# A nanobody interface on a PucR helix-turn-helix domain

A binder to a largely helical surface of mixed charge has to fit against hydrocarbon while making up for the water it strips from polar groups. The site considered here poses this problem, with acidic and basic side chains interspersed among leucine, methionine and tyrosine. It belongs to a PucR C-terminal helix-turn-helix domain-containing protein from Lactobacillaceae, and the binder is a 120-residue nanobody.

Target sequence: MKKLSRVQDSRLYPEEMDQLLENHEMFETIREFFRQNESVKKTSQALITHPNTVRYRLEMIYKRTGLDYRLTNDKFLIYIAFIKKLLAKVNNE

Starting nanobody: QVQLQESGGGLVQAGGSLRLSCAASGSISSILSMGWYRQAPGKQRELVAAINRRGKASYANSVKGRFTISRDNAANTVYLQMNSLKPEDTAVYYCNVDASLSSSSFRDYWGQGTQVTVSS

The two are predicted to dock like this:
């Protein structure tokens, strides 16, 4: 869905989010975090990894982009970046 | 590869100040963020502060207003100014660098750690 990506260009969220989402493990962690209603425990179980690894990856978002995944506004921007990336993958397949 | 040199720790009275520094060398153009984690005995390592390539600083809630992170781009060095120190800030502080290896791959580099001890 190229029009969504144009409307949701880096002006809405830090461009560093796009770089993060190129990493498979970051993409899957963000995907599962939202699918599991922001439960670190359930996310780590779904990814078959330690909860500390999930916390570290979520903190990576904060230290790279400044978006704090614990704040409502910032979660919204993280999710917008994720949806944009997800739609780009679907359109390329 | 990125190499890190930390300095600045020590013993200080509550209410005092310390300044940590961390100089990066090697593949410095790949660095995406620099910052500090800390670990107290029996606790998990936690993010303290970080600064990204664009100069955006991020802080743990427990240190906001007391700690300031800054970067000297010419020296590839970050500084953590720690003011109004509390005994709860006692920990080993680790410099951390997050670097790009490729378009989709990253690597963390860690310093050896420096002890900060705040006596009451």
């Amino acid at each position: 869905m190229k029009k969504l990506s144009r409307v949701q260009d880096s002006r809405l969220y830090p461009e560093e989010m796009d770089q993060l989402l190129e990493n498979h493990e970051m993409f899957e962690t963000i995907r599962e975090f939202f699918r599991q209603n922001e439960s670190v425990k359930k996310t780590s179980q779904a990814l078959i990894t330690h909860p500390n690894t999930v916390r570290y990856r979520l903190e990576m978002i904060y230290k790279r982009t400044g978006l704090d995944y614990r704040l409502t506004n910032d979660k919204f921007l993280i999710y917008i970046a994720f949806i944009k990336k997800l739609l780009a993958k679907v359109n390329n397949e | 590869q990125v190499q890190l040199q930390e300095s600045g720790g020590g013993l200080v009275q509550a209410g005092g100040s310390l300044r940590l520094s961390c100089a990066a060398s090697g593949s410095i153009s790949s660095i995406l963020s620099m910052g500090w984690y800390r670990q107290a005995p029996g606790k998990q390592r936690e993010l303290v502060a970080a600064i990204n390539r664009r100069g955006k600083a991020s802080y743990a809630n427990s240190v906001k207003g007391r700690f300031t992170i800054s970067r000297d781009n010419a020296a590839n060095t970050v500084y953590l100014q720690m003011n109004s120190l509390k005994p709860e800030d006692t920990a080993v502080y680790y410099c951390n660098v997050d670097a790009s290896l490729s378009s989709s791959s990253f690597r963390d580099y860690w310093g050896q750690g420096t002890q900060v001890t705040v006596s009451s």

All structures and outcomes here are computational predictions, untested by experiment. Residues are numbered sequentially along each chain, without an antibody numbering scheme. Each mutant carries one replacement and is compared with the template, meaning the best design so far.

## Binder residues facing target Y62, K63 and R64

The N52Y mutant looks, in prediction, like a far worse binder than the starting template. Binder N52, in CDR2, hydrogen-bonds to the backbone of target R64. With tyrosine no reliable complex emerges, perhaps because the long ring cannot put a polar group where the short amide sits.

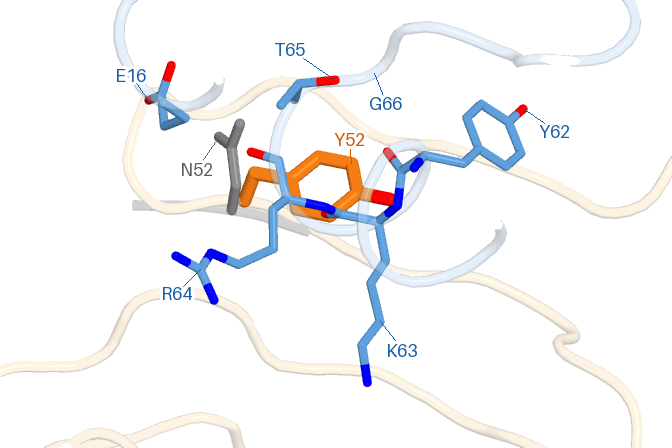
N52Y laid onto the template's pose near target E16, R64 and G66, with the old side chain gray, the new one orange and target residues blue. These views use one predicted model apiece and draw its polar contacts as dashes; the text goes by what most predictions agree on, which may be fewer bonds.

A50D, also in CDR2, seems to hurt predicted binding severely. Binder A50 rests against target K63, and the mutant has no dependable placement. Although aspartate complements lysine in charge, it may be too large or too costly to desolvate here.

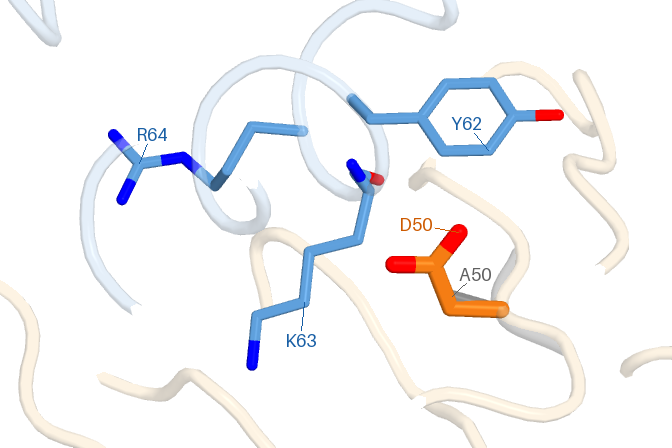
A50D laid onto the template's pose beside target Y62, K63 and R64.

Modeling suggests that with N52I the binder loses much of its affinity. The binding mode again becomes uncertain. Isoleucine is near asparagine in size but cannot hydrogen-bond through its side chain, so both replacements point to the bond with the target R64 backbone as important.

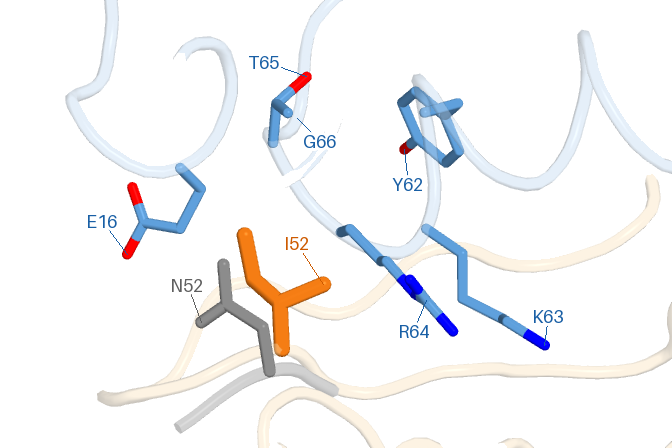
N52I with target E16 and the stretch from Y62 to G66.

Predicted affinity for the D98V mutant falls sharply. Binder D98, in CDR3, contacts target M60 and R64 and forms a salt bridge with the latter. Valine yields no trustworthy pose, plausibly because it removes a countercharge from a basic patch.

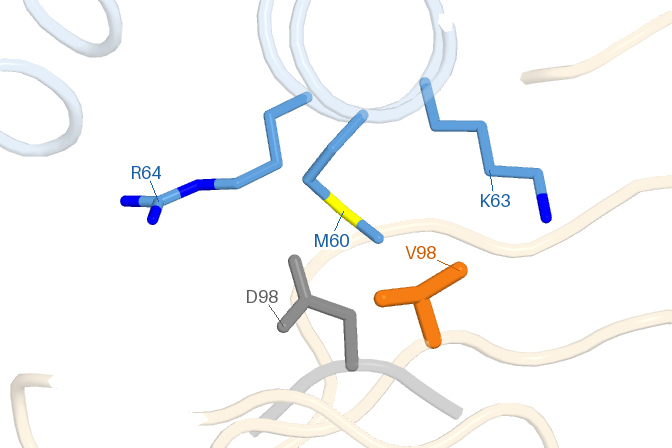
D98V with target M60, K63 and R64.

Following S58V, the target is expected to be bound better, and this mutant becomes the template. In CDR2, serine touches target Y62 and hydrogen-bonds to its backbone; valine keeps only the packing. A compact hydrophobic group may suit the tyrosine better than a hydroxyl does. Elsewhere, target K63 gains a hydrogen bond from binder Y37 and loses its salt bridge with binder D108.

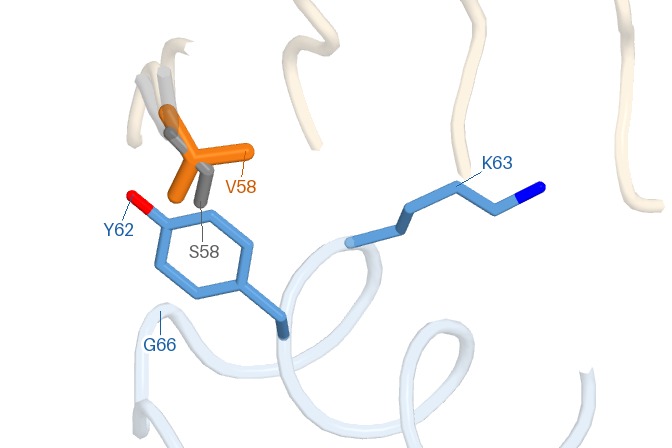
S58V with target Y62, K63 and G66.

The S33T mutant looks like a better binder in the model and is carried forward alongside V58. The CDR1 serine only grazes target K63, whereas threonine packs against target R64, a contact that binder N52 gives up. The added methyl probably finds the hydrocarbon stem of the arginine.

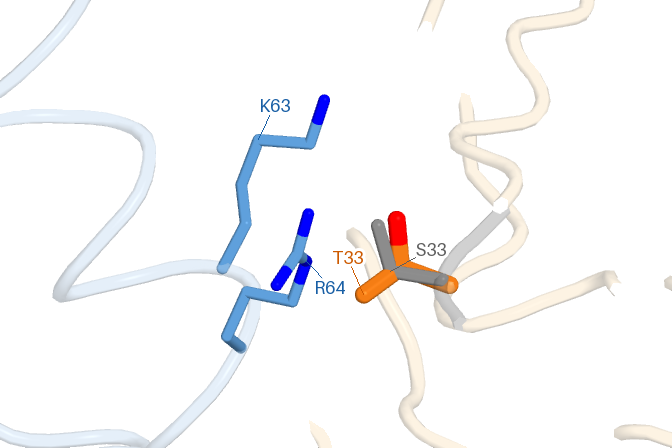
S33T with target K63 and R64.

## The CDR3 loop beside target E22 and N23

S104V seems to damage predicted binding badly. Binder S104 lies against target E22 and makes a backbone hydrogen bond to target N23. Valine keeps that bond but loses the E22 contact, while binder F106 leaves target M26 and binder D108 stops packing on target Y56. Branching next to the backbone may shift the loop.

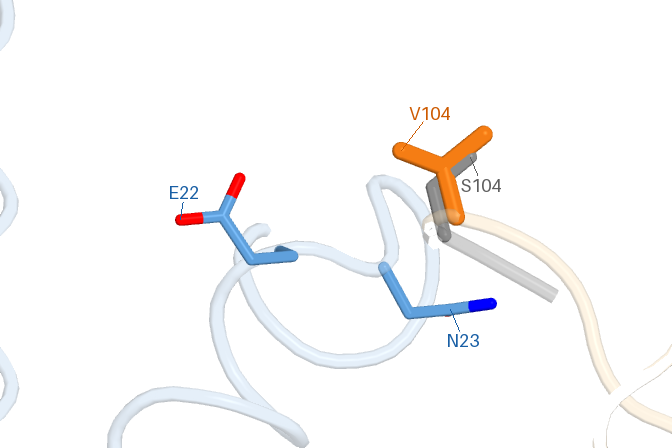
S104V with target E22 and N23.

Modeling suggests that with F106W the binder gains affinity, and this replacement joins the template. Tryptophan retains the phenylalanine's contacts with target L20, N23, M26, M60 and R64 and adds a hydrogen bond to target Y56. The indole appears to suit a greasy patch with a polar rim, since it offers both a broad face and an NH donor. Binder D98 meanwhile moves its salt bridge from target R64 to K63.

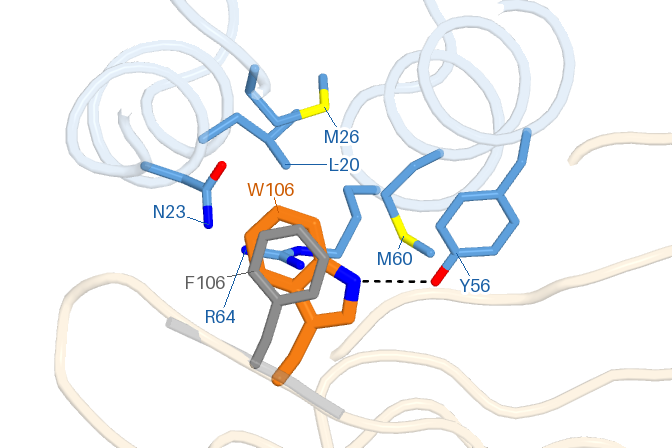
F106W with target L20, N23, M26, Y56, M60 and R64.

Predicted affinity for the S104D mutant stays about the same, so serine remains. Aspartate preserves both the packing on target E22 and the backbone bond to N23. Tolerance of an acid beside a glutamate suggests that charge matters little here.

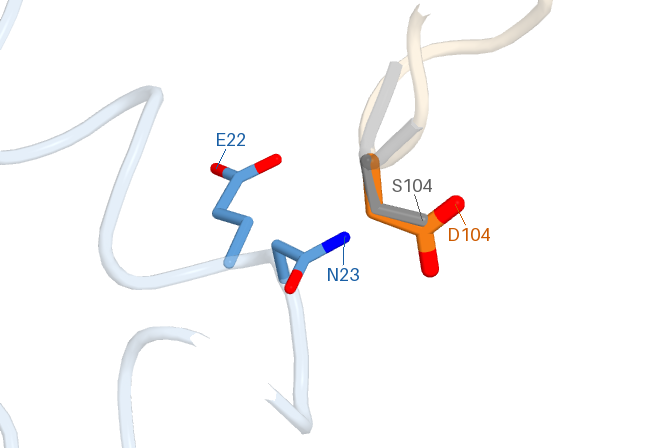
S104D with target E22 and N23.

Following S104P, the target is expected to be bound far worse. Proline hardly reaches target E22, and the backbone bond to N23 disappears. The wider interface rearranges too: binder Y37 trades target E59 and K63 for Y56, while binder T33 and N52 gain hydrogen bonds to target R64 and E16, respectively. Lacking an amide hydrogen and restricting the backbone, proline probably distorts the loop.

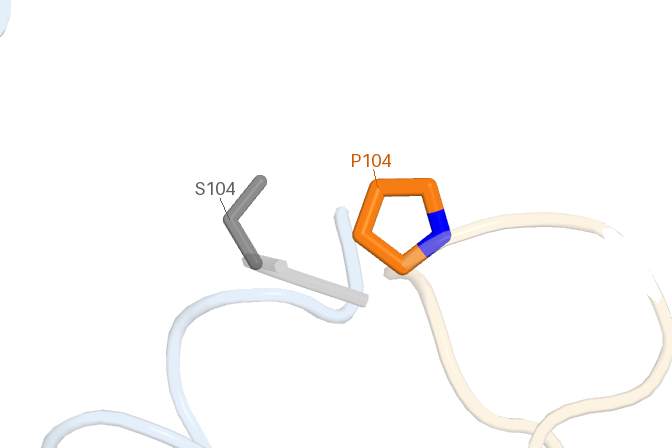
S104P, with the template binder laid onto the new pose and no target residue near enough to be drawn.

## Contacts along the target stretch from Y56 to G66

The V58H mutant looks like a worse binder in prediction. Valine packs against target Y62 and G66; histidine keeps the G66 packing and hydrogen-bonds to the backbones of Y62, K63 and G66. Binder N52 and D98 also gain polar contacts, but binder L32 and T33 leave target R64, and binder Y37 loses its bond to target E59. The new hydrogen bonds apparently do not repay these losses.

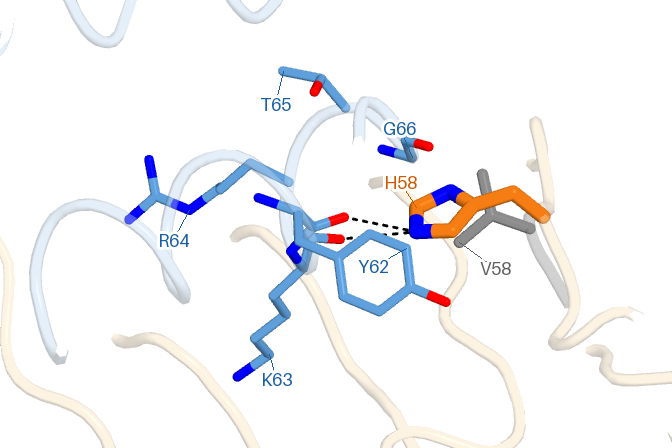
V58H, with the template binder laid onto the new pose, beside target Y62 to G66.

V58F seems to hurt predicted binding greatly. The valine contacts with target Y62 and G66 give way to a complex that cannot be placed with confidence. Hydrophobicity alone is evidently insufficient, and the ring is probably too large.

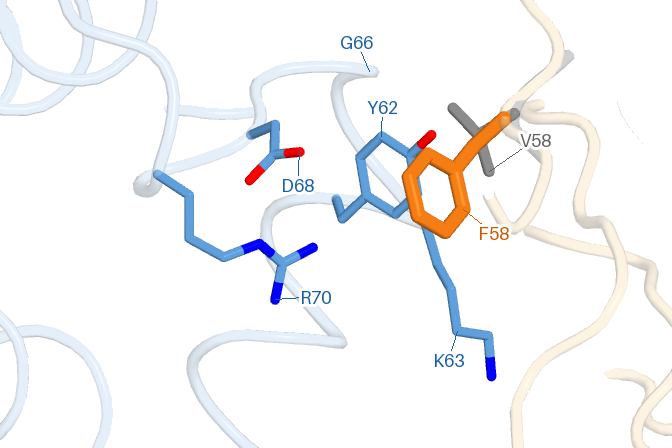
V58F laid onto the template's pose near target Y62, G66, D68 and R70.

Modeling suggests that with L32P the binder suffers a large loss of affinity. Both residues pack against target R64, so the local contact does not explain the result. Binder K56 loses target G66, and binder D98 switches its salt bridge from K63 back to R64, possibly because proline reshapes CDR1.

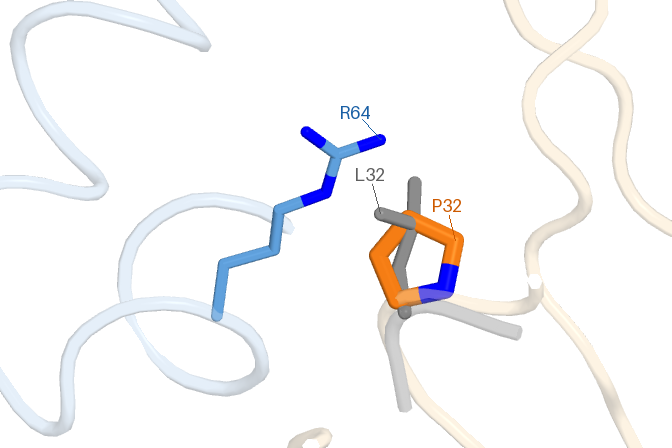
L32P with target R64.

Predicted affinity for the D108E mutant is essentially unchanged, and the template keeps aspartate. The longer CDR3 acid retains the hydrogen bond to target Y56, adds packing there and reaches target K63 for a salt bridge. These and other gains may be offset as binder Y37 and L47 lose packing on target E59 and K63, respectively.

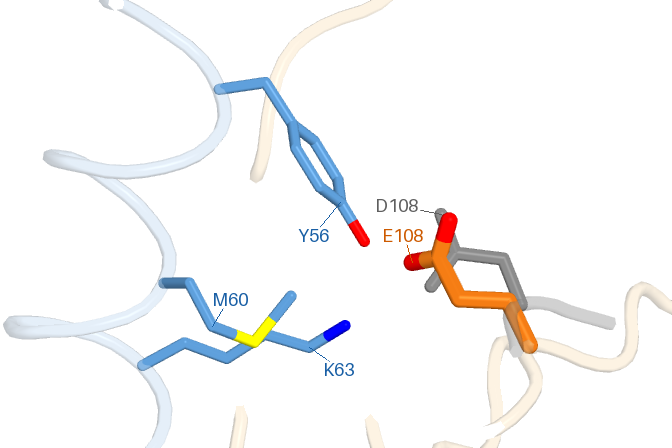
D108E with target Y56, M60 and K63.

Following V58K, the target is expected to be bound far worse than by the template. No credible pose remains. Lysine puts a long, charged chain where valine meets target Y62 and G66, near a basic patch. Like histidine and phenylalanine, it may simply exceed the available space.

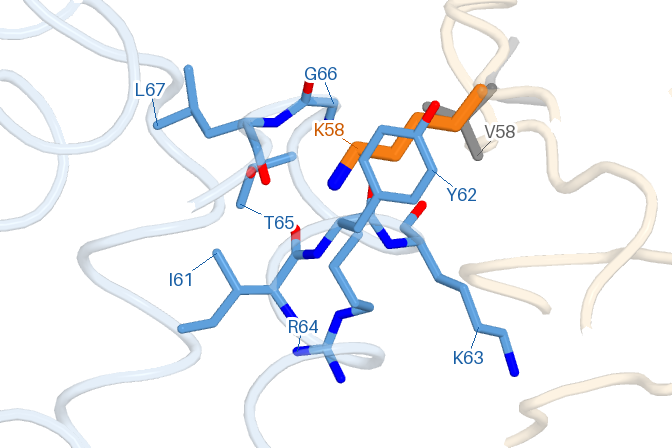
V58K laid onto the template's pose beside target I61 to L67.

The A50D mutant, now made on the template carrying T33, V58 and W106, again looks like a far worse binder in the model. Alanine still packs on target K63, and aspartate still leaves the pose unresolved. The intervening replacements have not made this position more tolerant.

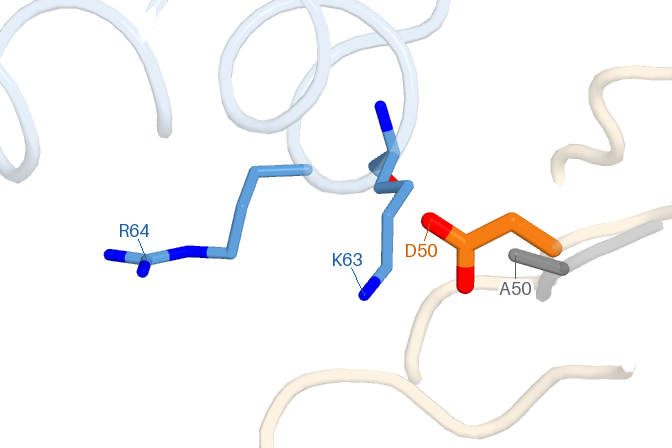
A50D laid onto the current template's pose beside target K63 and R64.

A50Q seems to impair predicted binding severely as well. Glutamine in place of the methyl against target K63 gives no convincing complex. Because it is neutral, charge alone cannot explain the losses at this position; bulk or buried polarity fits both replacements.

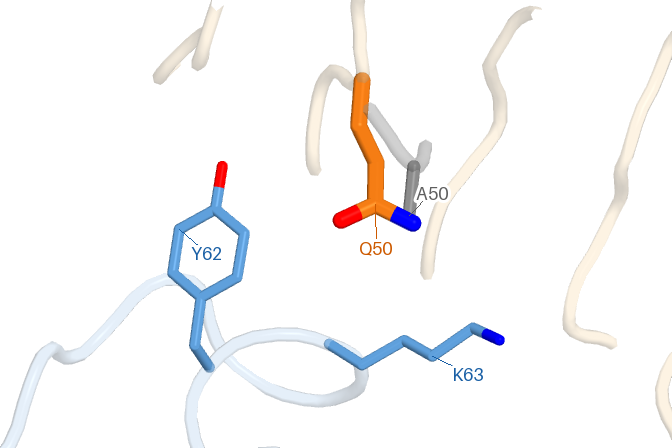
A50Q with target Y62 and K63.

Modeling suggests that with S104A the binder retains its affinity, and the template is unchanged. Alanine keeps the target E22 contact and the backbone bond to N23, and binder D98 gains a salt bridge with target R64. The serine hydroxyl thus appears dispensable: serine, aspartate and alanine may all permit a loop shape that valine and proline disturb.

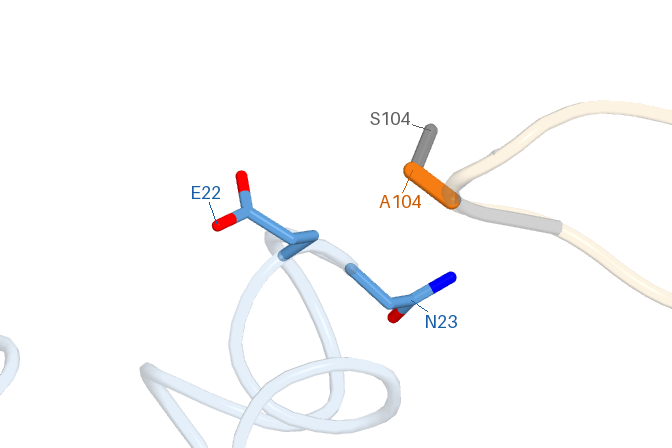
S104A with target E22 and N23.

## The interface as a whole

The best design overall combines S33T, S58V and F106W. It is predicted to bind far better than the starting nanobody, and its interface is modeled with confidence.

Final nanobody: QVQLQESGGGLVQAGGSLRLSCAASGSISSILTMGWYRQAPGKQRELVAAINRRGKAVYANSVKGRFTISRDNAANTVYLQMNSLKPEDTAVYYCNVDASLSSSSWRDYWGQGTQVTVSS

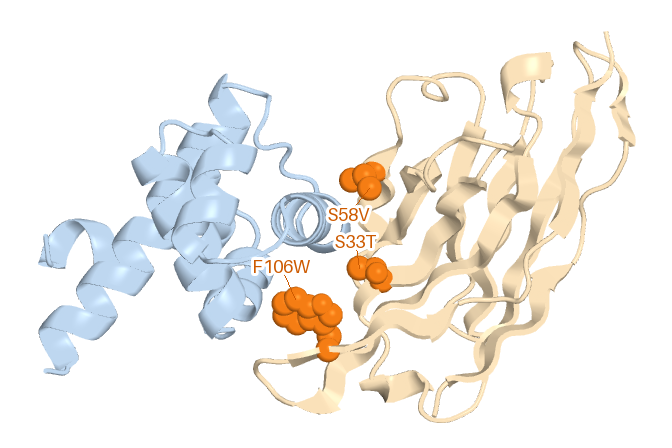
The final complex, with the target pale blue, the binder pale orange and the side chains that differ from the start as orange spheres.

The predictions favor a binder that closely surrounds target K63 and R64. On the binder, this means a small alanine at 50, an asparagine at 52 to bond with the target backbone, an acid at 98, and L32 and T33 against the target's side chains. Binder Y37 and N96 also hydrogen-bond to K63, and binder R54 pairs with target E16, although no mutant tests these three residues.

On either side, the predictions favor well-fitted packing: a compact valine at binder position 58 against target Y62 and G66, and a tryptophan at 106 that covers target L20, M26 and M60 while bonding to Y56. Position 104 accepts serine, alanine or aspartate, and 108 accepts either acid.

They disfavor larger polar residues at 50, tyrosine or isoleucine at 52, valine in place of the acid at 98, long or ring-bearing side chains at 58, valine at 104, and proline at 32 or 104. Added polar contacts bring no predicted gain in the mutants where existing packing is lost in exchange, as with V58H and D108E.